# A nanobody against a bacterial methyltransferase type 12 domain-containing protein

The surface this nanobody covers is mostly helical, with hydrophobic and aromatic side chains lying among charged residues and exposed backbone groups. It belongs to a bacterial methyltransferase type 12 domain-containing protein. All structures and outcomes here are computed predictions, not laboratory measurements.

Target sequence: MDSSRQKQHYTEIHDAYEAHYYDASSMKYRSRFIYDWLFNHIDLSNASIADLACGSGYNSLAVMERFSDVRTVGFDISEPACESYKRTTGNAAQVLDLTRPAEIKEQFDGAIVVGGLHHCVVDLAQTLRNIAAMVRPGGHLLMMEPSADFALNVVRDKWYASDKYFDAPTEQALSHNAILKQAAPYFEGEAVRYFGGLAYFLILNSLVMRVPLGVKPMLWPIVKPIEVAFGNIPWSGMYPCFLAKWKRTGVPVSGCATIQ

Starting nanobody: EVQLVESGGGLVQPGRSLTLSCAASGFKIRVRYMGWYRQAPGKQRELVAAILARRTTYADSVKGRFTISRDNAKNSIYLQMNSLRPEDTALYYCAKSDGLALGGRIESEVDYWGQGTQVTVSS

Backbone model:
């Protein structure tokens, strides 16, 4: 997968697409099953936070809601995304390709990446090196990504078994343990949680599931408790996504310098 | 608990101005889609204006006459209504949405409504 596919960038996204992923019901889902876990037991008040693959900045708004005097800065390969981030948050944003060597001018107290790393599989090692250069020792990297452990991936693989070369190398689900090993000298894993059930599909992925926007508010109170109960199953293969908290070690990344 | 308290409605003559206020509590307005809706007798409730951060949206019927604004320190939104017309007569509602894309621009996305404040434009 090369960087030219990232030119299918933000300009192809239109209001109807964002409506399904960031409508009221989807934001309630994100709050309950993503943000509450990611930000639990971590105090980011007065901290500087890098929002990586920041998009329109909705994840930064979640940080700003939960923490006093937090400063967020957006980073995205798409210039239109960075402009949208500035309008949405009122905060700074910079164009940055994490898959390429970059001069990192600032270190942050932490970073978030919500659904962004699986777009960086072209060079995930370089991506993790850049992220490590952006996060101060002792800081956290908070992430949400599609999980390679999900059992329904096996069903899809079976459908393509007769054509081994049909697998398109576009977007890949990620193995948490594999990417943590790639990050090993710079990050340590602190926590991981696998998630996603009926509400993940019907509420958060309503566009793919063909659920009309107007129906979602009626579905949400029904599917929410079902997903809460489903989330207690201790097998990662049941879940399409994972959340993770990684702590930045003291191991330096060469070429990184910030103003103290 | 979320509360939205509207004020500033009243009886005004055509061509005059009026300012509506909505004081919010229980959440931070700076990170939510907020809006003004109105409902005339016998009609469906319709969007007047909505705001998220620096993004504003106006109904075509009020563009150039009405201005939505926000004061984060007072956790309040306002609707400045200039050049009022008889067809602006309605019950005006403050609205809050958790949605961040179309949030306050679609009625079904609204999570909380105020009680409403009446605006009557008549000679």
């Amino acid at each position: 997968m090369d960087s030219s596919r990232q030119k299918q960038h933000y300009t192809e996204i239109h209001d109807a697409y964002e409506a399904h992923y960031y409508d009221a019901s989807s934001m309630k889902y994100r709050s309950r099953f993503i943000y509450d876990w990611l930000f639990n037991h971590i105090d980011l008040s007065n901290a500087s936070i890098a929002d990586l693959a920041c998009g329109s900045g909705y994840n930064s708004l979640a940080v700003m809601e939960r923490f006093s005097d937090v400063r967020t800065v957006g980073f995205d390969i798409s210039e239109p995304a960075c402009e949208s981030y500035k309008r949405t948050t009122g905060n700074a944003a910079q164009v940055l390709d994490l898959t390429r060597p970059a001069e990192i001018k600032e270190q942050f107290d932490g970073a978030i990446v919500v659904g962004g790393l699986h777009h960086c599989v072209v060079d995930l090692a370089q991506t993790l090196r850049n992220i490590a250069a952006m996060v101060r020792p002792g800081g956290h990297l908070l992430m949400m990504e599609p999980s390679a452990d999900f059992a329904l991936n096996v069903v899809r693989d079976k459908w393509y078994a007769s054509d081994k070369y049909f697998d398109a190398p576009t977007e890949q689900a990620l193995s948490h343990n594999a990417i943590l090993k790639q990050a090993a000298p710079y990050f340590e894993g602190e926590a991981v949680r696998y998630f996603g059930g009926l509400a993940y599909f019907l509420i958060l992925n309503s566009l793919v599931m063909r659920v009309p926007l107007g129906v979602k508010p009626m579905l949400w109170p029904i599917v929410k408790p079902i997903e809460v109960a489903f989330g207690n199953i201790p097998w990662s293969g049941m879940y399409p996504c994972f959340l993770a908290k990684w702590k930045r070690t003291g191991v330096p990344v060469s070429g990184c310098a910030t103003i103290q | 608990e979320v509360q939205l308290v509207e004020s500033g409605g009243g009886l005004v003559q055509p061509g005059r101005s009026l300012t509506l206020s909505c004081a919010a509590s229980g959440f931070k307005i700076r990170v939510r889609y907020m809006g003004w809706y109105r409902q005339a007798p016998g009609k469906q409730r319709e969007l007047v204006a909505a705001i998220l951060a620096r993004r504003t949206t106006y109904a075509d019927s009020v563009k150039g006459r009405f201005t939505i604004s926000r004061d984060n320190a007072k956790n309040s939104i306002y609707l400045q209504m200039n050049s009022l017309r008889p067809e602006d007569t309605a019950l005006y509602y403050c609205a809050k949405s958790d949605g961040l894309a179309l949030g306050g621009r679609i009625e079904s996305e609204v999570d909380y409504w105020g009680q409403g404040t009446q605006v009557t434009v008549s000679s």

Numbering is sequential along each chain, with no antibody scheme applied.

All three binding loops take part at the start. In CDR1, Val31 rests on target Leu61, Met64 and Glu65. In CDR2, Arg55 hydrogen-bonds to target Tyr58, Ser84 and Thr88. In CDR3, Leu100 lies against target Met27, Tyr58 and Leu61, while Asp98 and Asp111 pair with target Lys28.

Each mutant is made from and compared with the reference, the best design so far. Substitutions always refer to the binder.

## Arg55Ser and Arg105Tyr

The Arg55Ser, Arg105Tyr mutant is far inferior by the score, and has no reliable predicted pose. Serine is probably too short to reproduce the hydrogen bonds from Arg55 to target Tyr58, Ser84 and Thr88. Arg105 in CDR3 has no steady contact to lose, which points toward position 55, although the two effects cannot be separated.

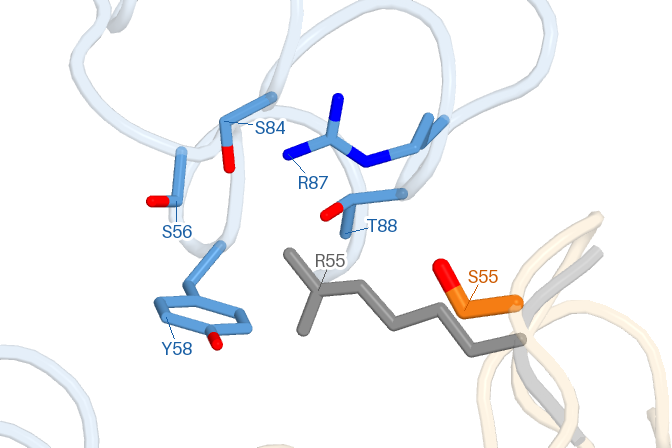
Arg55Ser near target Tyr58, Ser84 and Thr88, with the old side chain gray, the new one orange and target residues blue. Dashes in these pictures mark polar contacts in a single prediction; the discussion ignores those that don't recur across predictions.

## Arg30Thr and Arg32Glu

With Arg30Thr and Arg32Glu in CDR1, the modelled interaction gets much weaker. In the reference, Arg30 hydrogen-bonds to the backbone of target Met64, and Arg32 forms a salt bridge with target Glu65. The mutant cannot be placed with confidence, but setting one carboxylate opposite another plausibly turns attraction into repulsion.

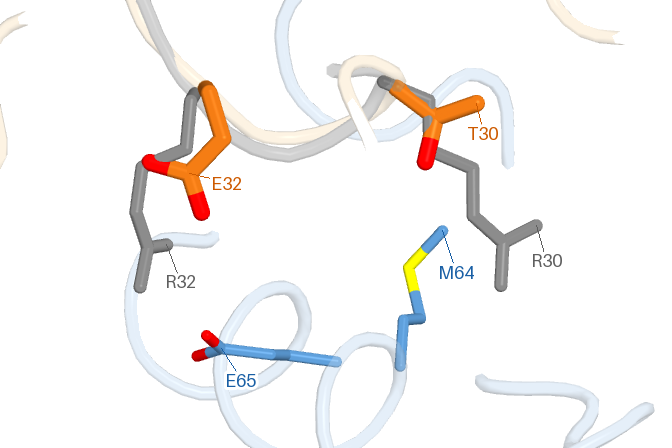
Arg30Thr and Arg32Glu laid onto the reference pose, beside target Met64 and Glu65.

## Arg32Lys and Leu100Tyr

Arg32Lys with Leu100Tyr is superior by the score and becomes the reference. Lysine preserves the positive charge and the salt bridge to target Glu65. Tyr100, like leucine, makes a backbone hydrogen bond with target Tyr22 and lies against Met27, Tyr58 and Leu61.

An aromatic ring may fill this hydrophobic patch better, but the unchanged partners do not reveal which substitution helps. The gain comes even though binder Arg55 loses its hydrogen bonds to target Ser84 and Thr88.

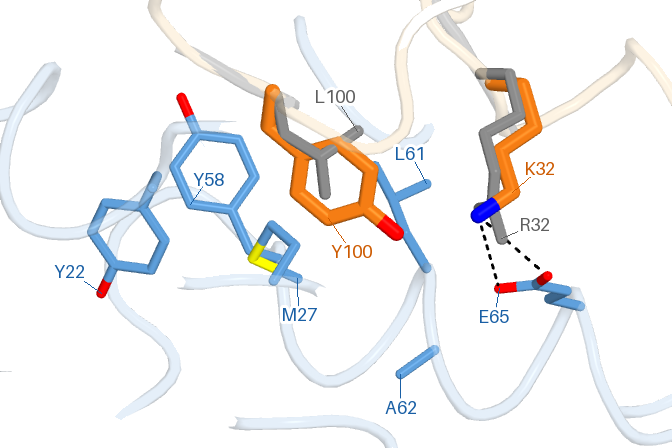
Leu100Tyr and Arg32Lys with target Tyr22, Met27, Tyr58, Leu61 and Glu65.

## Leu52Gly and Asp111Tyr

Combining Leu52Gly and Asp111Tyr greatly weakens the modelled interaction, and no dependable pose emerges. Tyrosine cannot replace the salt bridge from Asp111 to target Lys28. Leu52 only grazes target Tyr58 and Leu61, but glycine could also loosen CDR2. Either change may be responsible.

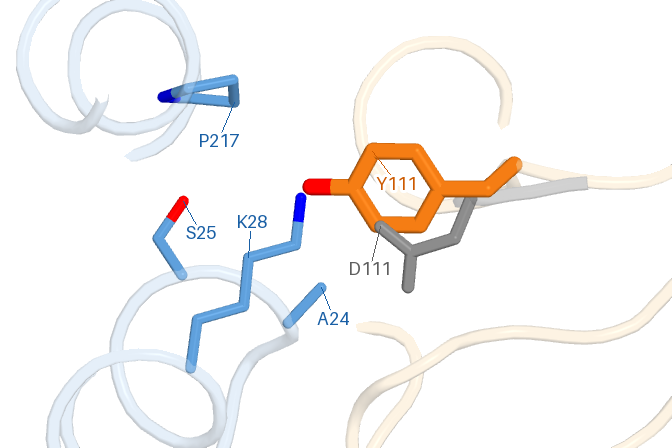
Asp111Tyr near target Ala24, Ser25, Lys28 and Pro217.

## Arg54Gln and Gly99Ala

Arg54Gln plus Gly99Ala leaves the score about level, so neither is kept. Where Arg54 rests on target Gly90, glutamine also contacts Thr88 and Thr89 and forms a backbone hydrogen bond with Thr88. In CDR3, Ala99 settles against target Asp23 and Ala24, which glycine only brushes. Binder Arg55 also regains its bond to target Thr88. Additional contacts need not make a better design.

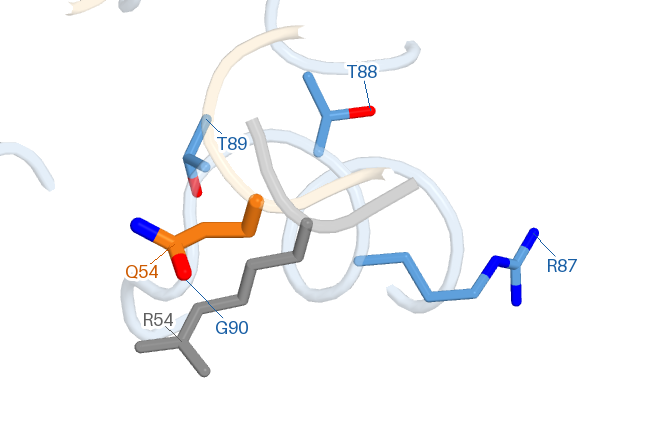
Arg54Gln beside target Arg87, Thr88, Thr89 and Gly90.

## Gly99Trp and Leu102Tyr

The CDR3 pair Gly99Trp and Leu102Tyr is far inferior by the score. The pose shifts, with Trp99 lying on target Met27, Tyr58, Leu61 and Ala62 and hydrogen-bonding to Glu65. Tyr102 makes fuller contact with target Ala19 than leucine does.

Meanwhile, binder Tyr100 loses its backbone bond to target Tyr22 and its contact with Tyr58, and binder Asp98 loses its salt bridge to target Lys28. Tryptophan appears to compete for the patch its neighbour already occupies.

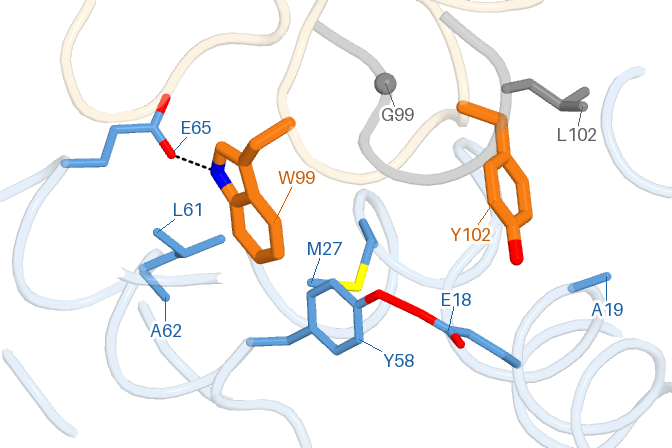
Gly99Trp and Leu102Tyr near target Ala19, Met27, Tyr58 and Glu65, with the old binder laid onto the new pose.

## Leu52Arg and Arg54His

Leu52Arg and Arg54His, both in CDR2, make the modelled interaction weaker. His54 keeps the contact with target Gly90 and adds a hydrogen bond to the backbone of Thr89. Arg52 still skims target Tyr58 but no longer Leu61. A charge beside this hydrophobic patch may cost more than the new bond returns.

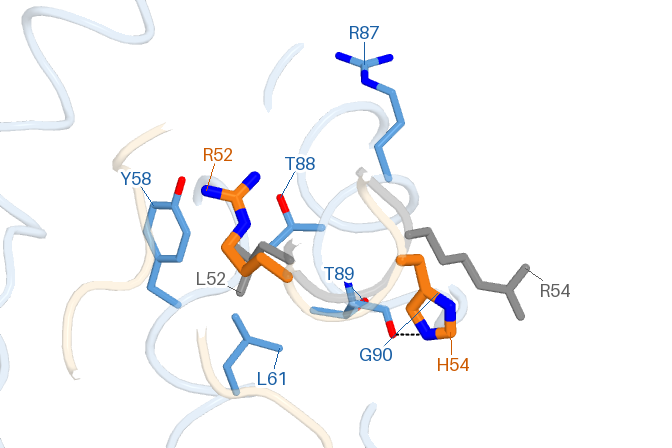
Arg54His and Leu52Arg with target Tyr58, Leu61, Thr89 and Gly90.

## Arg54Ala and Glu109Asp

With Arg54Ala and Glu109Asp, the modelled interaction gets stronger, and both pass into the new reference. Ala54 exchanges contact with target Gly90 for a backbone hydrogen bond with Thr88. In CDR3, Asp109 keeps the bond to the backbone of target Ala24 and now nestles against that residue, though it remains near the like charge of target Asp23. Binder Asp98 gains packing against target Lys28.

Shorter side chains may let both loops seat more closely. The Thr88 bond alone is a doubtful explanation, since the Gln54 mutant forms it without improving.

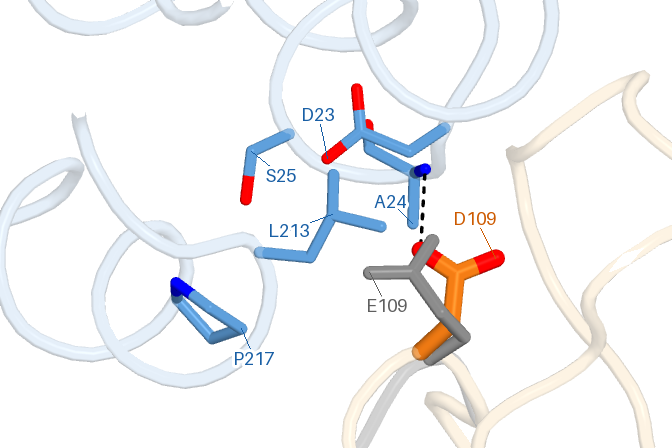
Glu109Asp beside target Asp23, Ala24 and Ser25.

## Ala54Arg and Tyr100Leu

Restoring two starting residues, through Ala54Arg and Tyr100Leu, gives a mutant that is inferior by the score. Arg54 loses the backbone bond to target Thr88, while Leu100 keeps the same partners as tyrosine. Elsewhere, binder Arg30 lets go of target Met64, and binder Ala53 of target Leu61. This supports Ala54 and Tyr100 as a pair, without isolating either.

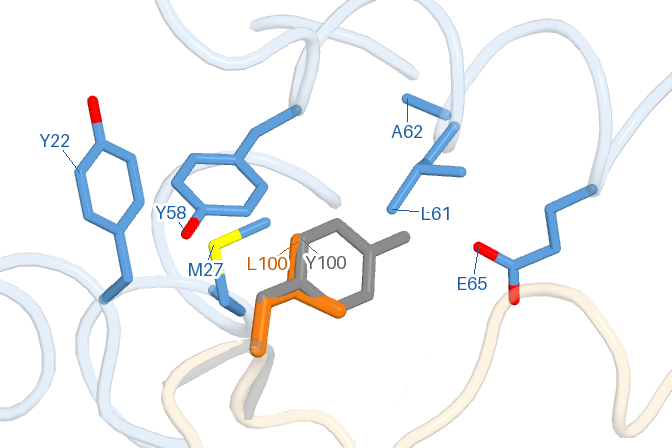
Tyr100Leu among target Tyr22, Met27, Tyr58 and Leu61.

## Thr56Ile and Gly99Ala

Thr56Ile with Gly99Ala makes little difference to the score, and the reference stands. Neither residue at position 56 in CDR2 steadily touches the target. Ala99 again meets target Asp23 and Ala24. Binder Tyr100 gains a hydrogen bond to target Glu65, while binder Val31 loses contact with target Leu61. A methyl group at position 99 seems tolerated, with no evident benefit.

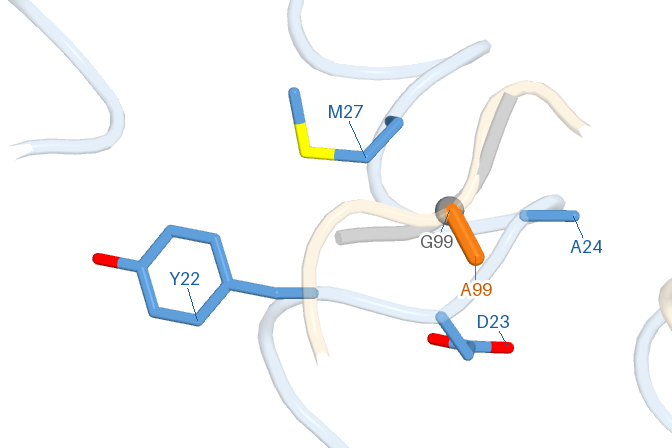
Gly99Ala beside target Tyr22, Asp23, Ala24 and Met27.

## Arg55Glu and Gly99Leu

Under Arg55Glu and Gly99Leu, the modelled interaction becomes far weaker, with no trustworthy pose. In the reference, Arg55 hydrogen-bonds to target Tyr58 and Thr88 and leans on Arg87. Glutamate could in principle attract Arg87, but it lacks arginine's reach and hydrogen-bond donors. Leucine may also crowd position 99, so the charge reversal cannot take sole blame.

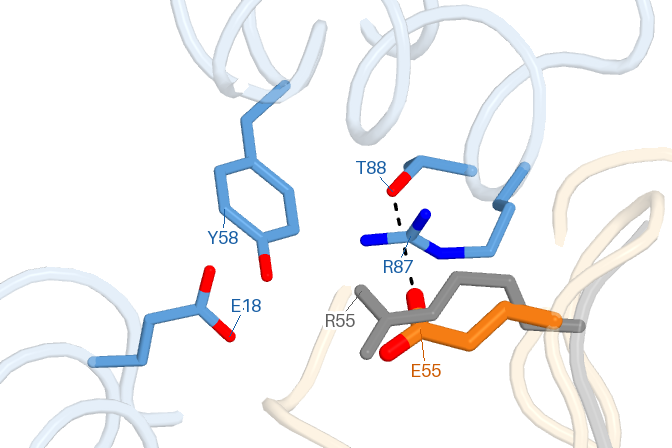
Arg55Glu with target Glu18, Tyr58, Arg87 and Thr88.

## Val31Ile and Ser97Gly

The mutant carrying Val31Ile and Ser97Gly is inferior by the score. Isoleucine covers the same target residues as valine: Leu61, Met64 and Glu65. Gly97 gives up serine's light touch on target Ala24, and neighbouring binder Asp98 loses packing against target Ala24 and Lys28. Binder Leu52 also comes away from target Leu61. Extra bulk in CDR1 or extra flexibility in CDR3 could disturb the fit.

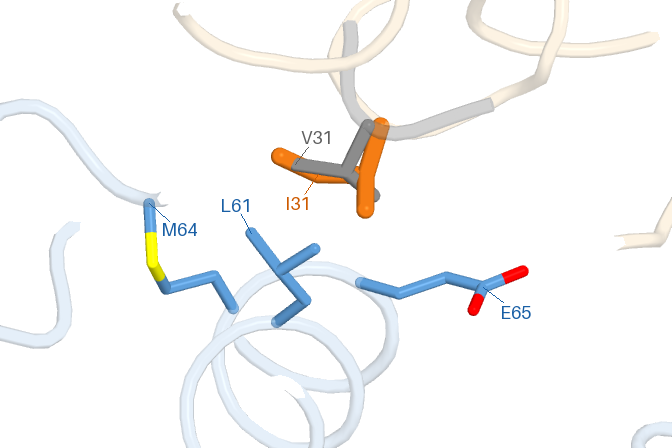
Val31Ile against target Leu61, Met64 and Glu65.

## Arg30Ser and Ile106Tyr

After Arg30Ser and Ile106Tyr, the score is essentially unchanged, and neither is carried forward. Ser30 loses arginine's hydrogen bond to the backbone of target Met64, but the binder's own Lys28 picks up such a bond, perhaps compensating. In CDR3, Tyr106 rests on target Leu213 as isoleucine does.

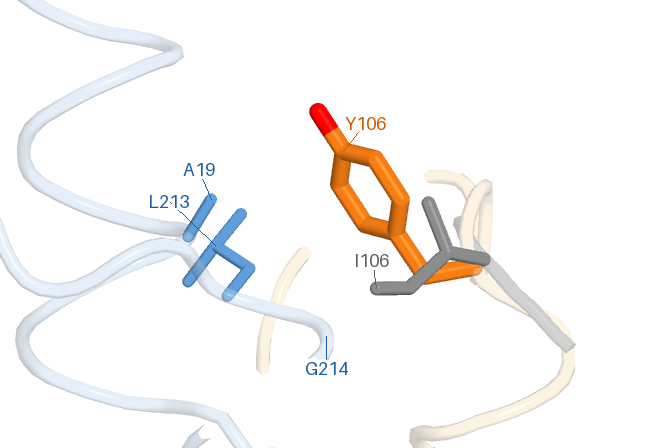
Ile106Tyr near target Ala19, Leu213 and Gly214.

## Gly99Leu and Ser108Asn

Gly99Leu paired with Ser108Asn is far inferior by the score, and its placement is uncertain. Ser108 in CDR3 only brushes target Gly214 and Pro217. Gly99 lies beside target Tyr22, Asp23, Ala24 and Met27, where a branched side chain may not fit. A second large loss with Leu99 strengthens that inference.

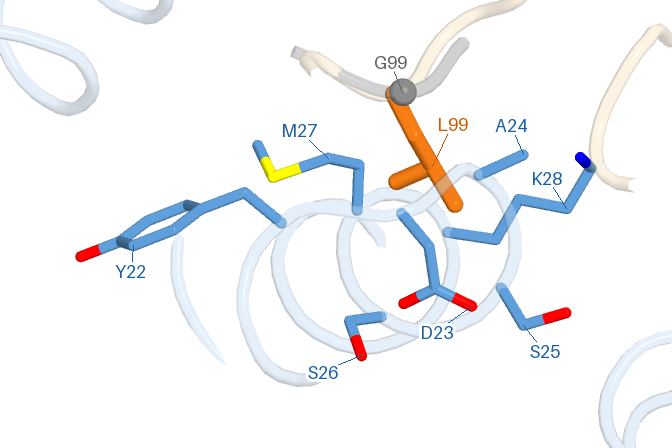
Gly99Leu laid onto the reference pose, beside target Tyr22, Asp23, Ala24 and Met27.

## Gly99Arg and Asp109Leu

Gly99Arg and Asp109Leu sharply weaken the modelled interaction, leaving no convincing pose. Arginine again brings bulk to position 99. Leu109 removes a negative charge near target Asp23, but its side chain cannot hydrogen-bond, which may cost the link to the backbone of target Ala24.

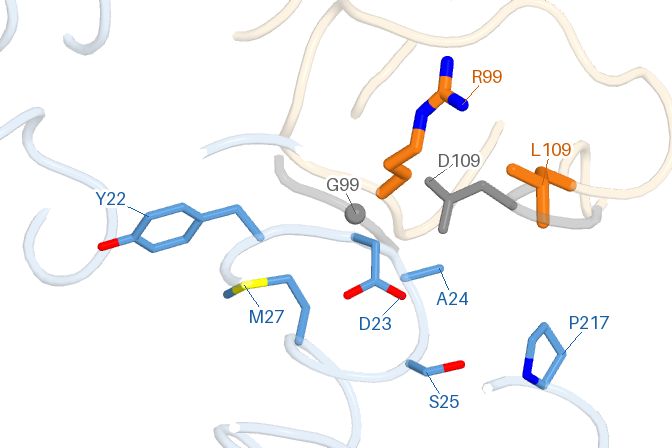
Gly99Arg and Asp109Leu with target Tyr22, Asp23, Ala24 and Met27.

## Ala54Ser and Tyr100Trp

Ala54Ser together with Tyr100Trp proves inferior by the score. Both positions keep their backbone bonds. Ser54 adds a hydrogen bond to the backbone of target Gly90, and Trp100 extends to target Ala62. However, binder Asp98 loses its contact with target Ala24 and its salt bridge to target Lys28. The larger ring may displace that part of CDR3.

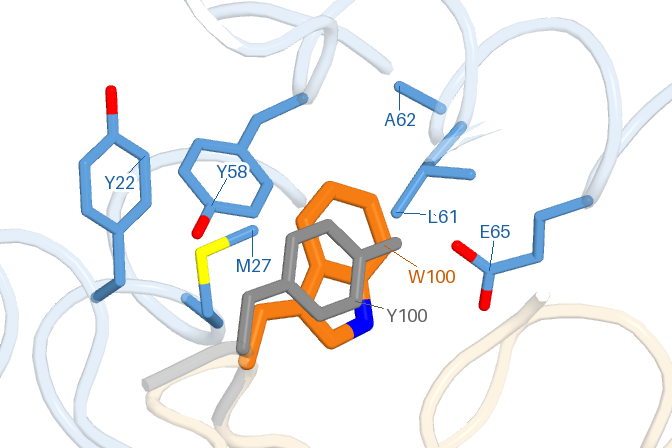
Tyr100Trp among target Tyr22, Met27, Tyr58, Leu61 and Ala62.

## The final design: Arg32Lys, Arg54Ala, Leu100Tyr and Glu109Asp

The best design carries these four substitutions. It is far superior to the start by the score, and its interface is predicted with moderate confidence.

Final nanobody: EVQLVESGGGLVQPGRSLTLSCAASGFKIRVKYMGWYRQAPGKQRELVAAILAARTTYADSVKGRFTISRDNAKNSIYLQMNSLRPEDTALYYCAKSDGYALGGRIESDVDYWGQGTQVTVSS

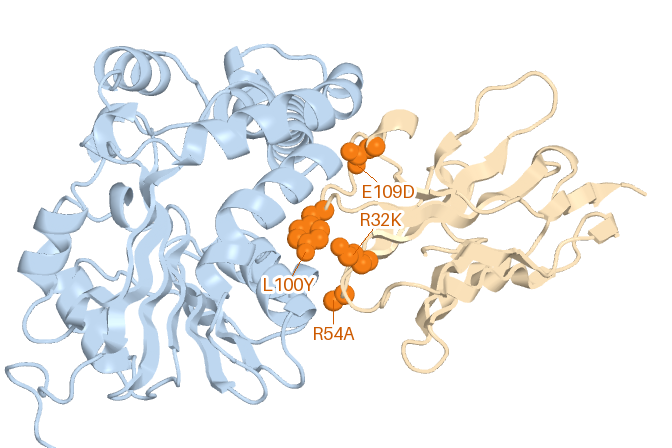
The whole final complex, with the target pale blue, the binder pale orange and side chains that differ from the start as orange spheres.

## What this target wants from a binder

Because the substitutions come in pairs, preferences at single positions remain inferences. The predictions favor a hydrophobic centre, with binder Tyr100 on target Met27, Tyr58 and Leu61, supported by nonpolar binder Val31, Leu52 and Ala53. Backbone hydrogen bonds tie binder positions 100 and 101 to target Tyr22, and the small Ala54 to target Thr88.

Around that centre, they favor complementary polar groups: a positive residue at 32 for target Glu65, aspartates at 98 and 111 for target Lys28, Arg55 for target Tyr58 and Thr88, and Asp109 for the backbone of target Ala24. Binder positions 30, 56 and 106 appear more permissive.

Binder position 99 is best kept as glycine or alanine, since every mutant with a larger residue there fares far worse. The predictions also argue against acids at 32 or 55, glycine or arginine at 52, and added bulk that gains new contacts at the expense of existing salt bridges and backbone bonds.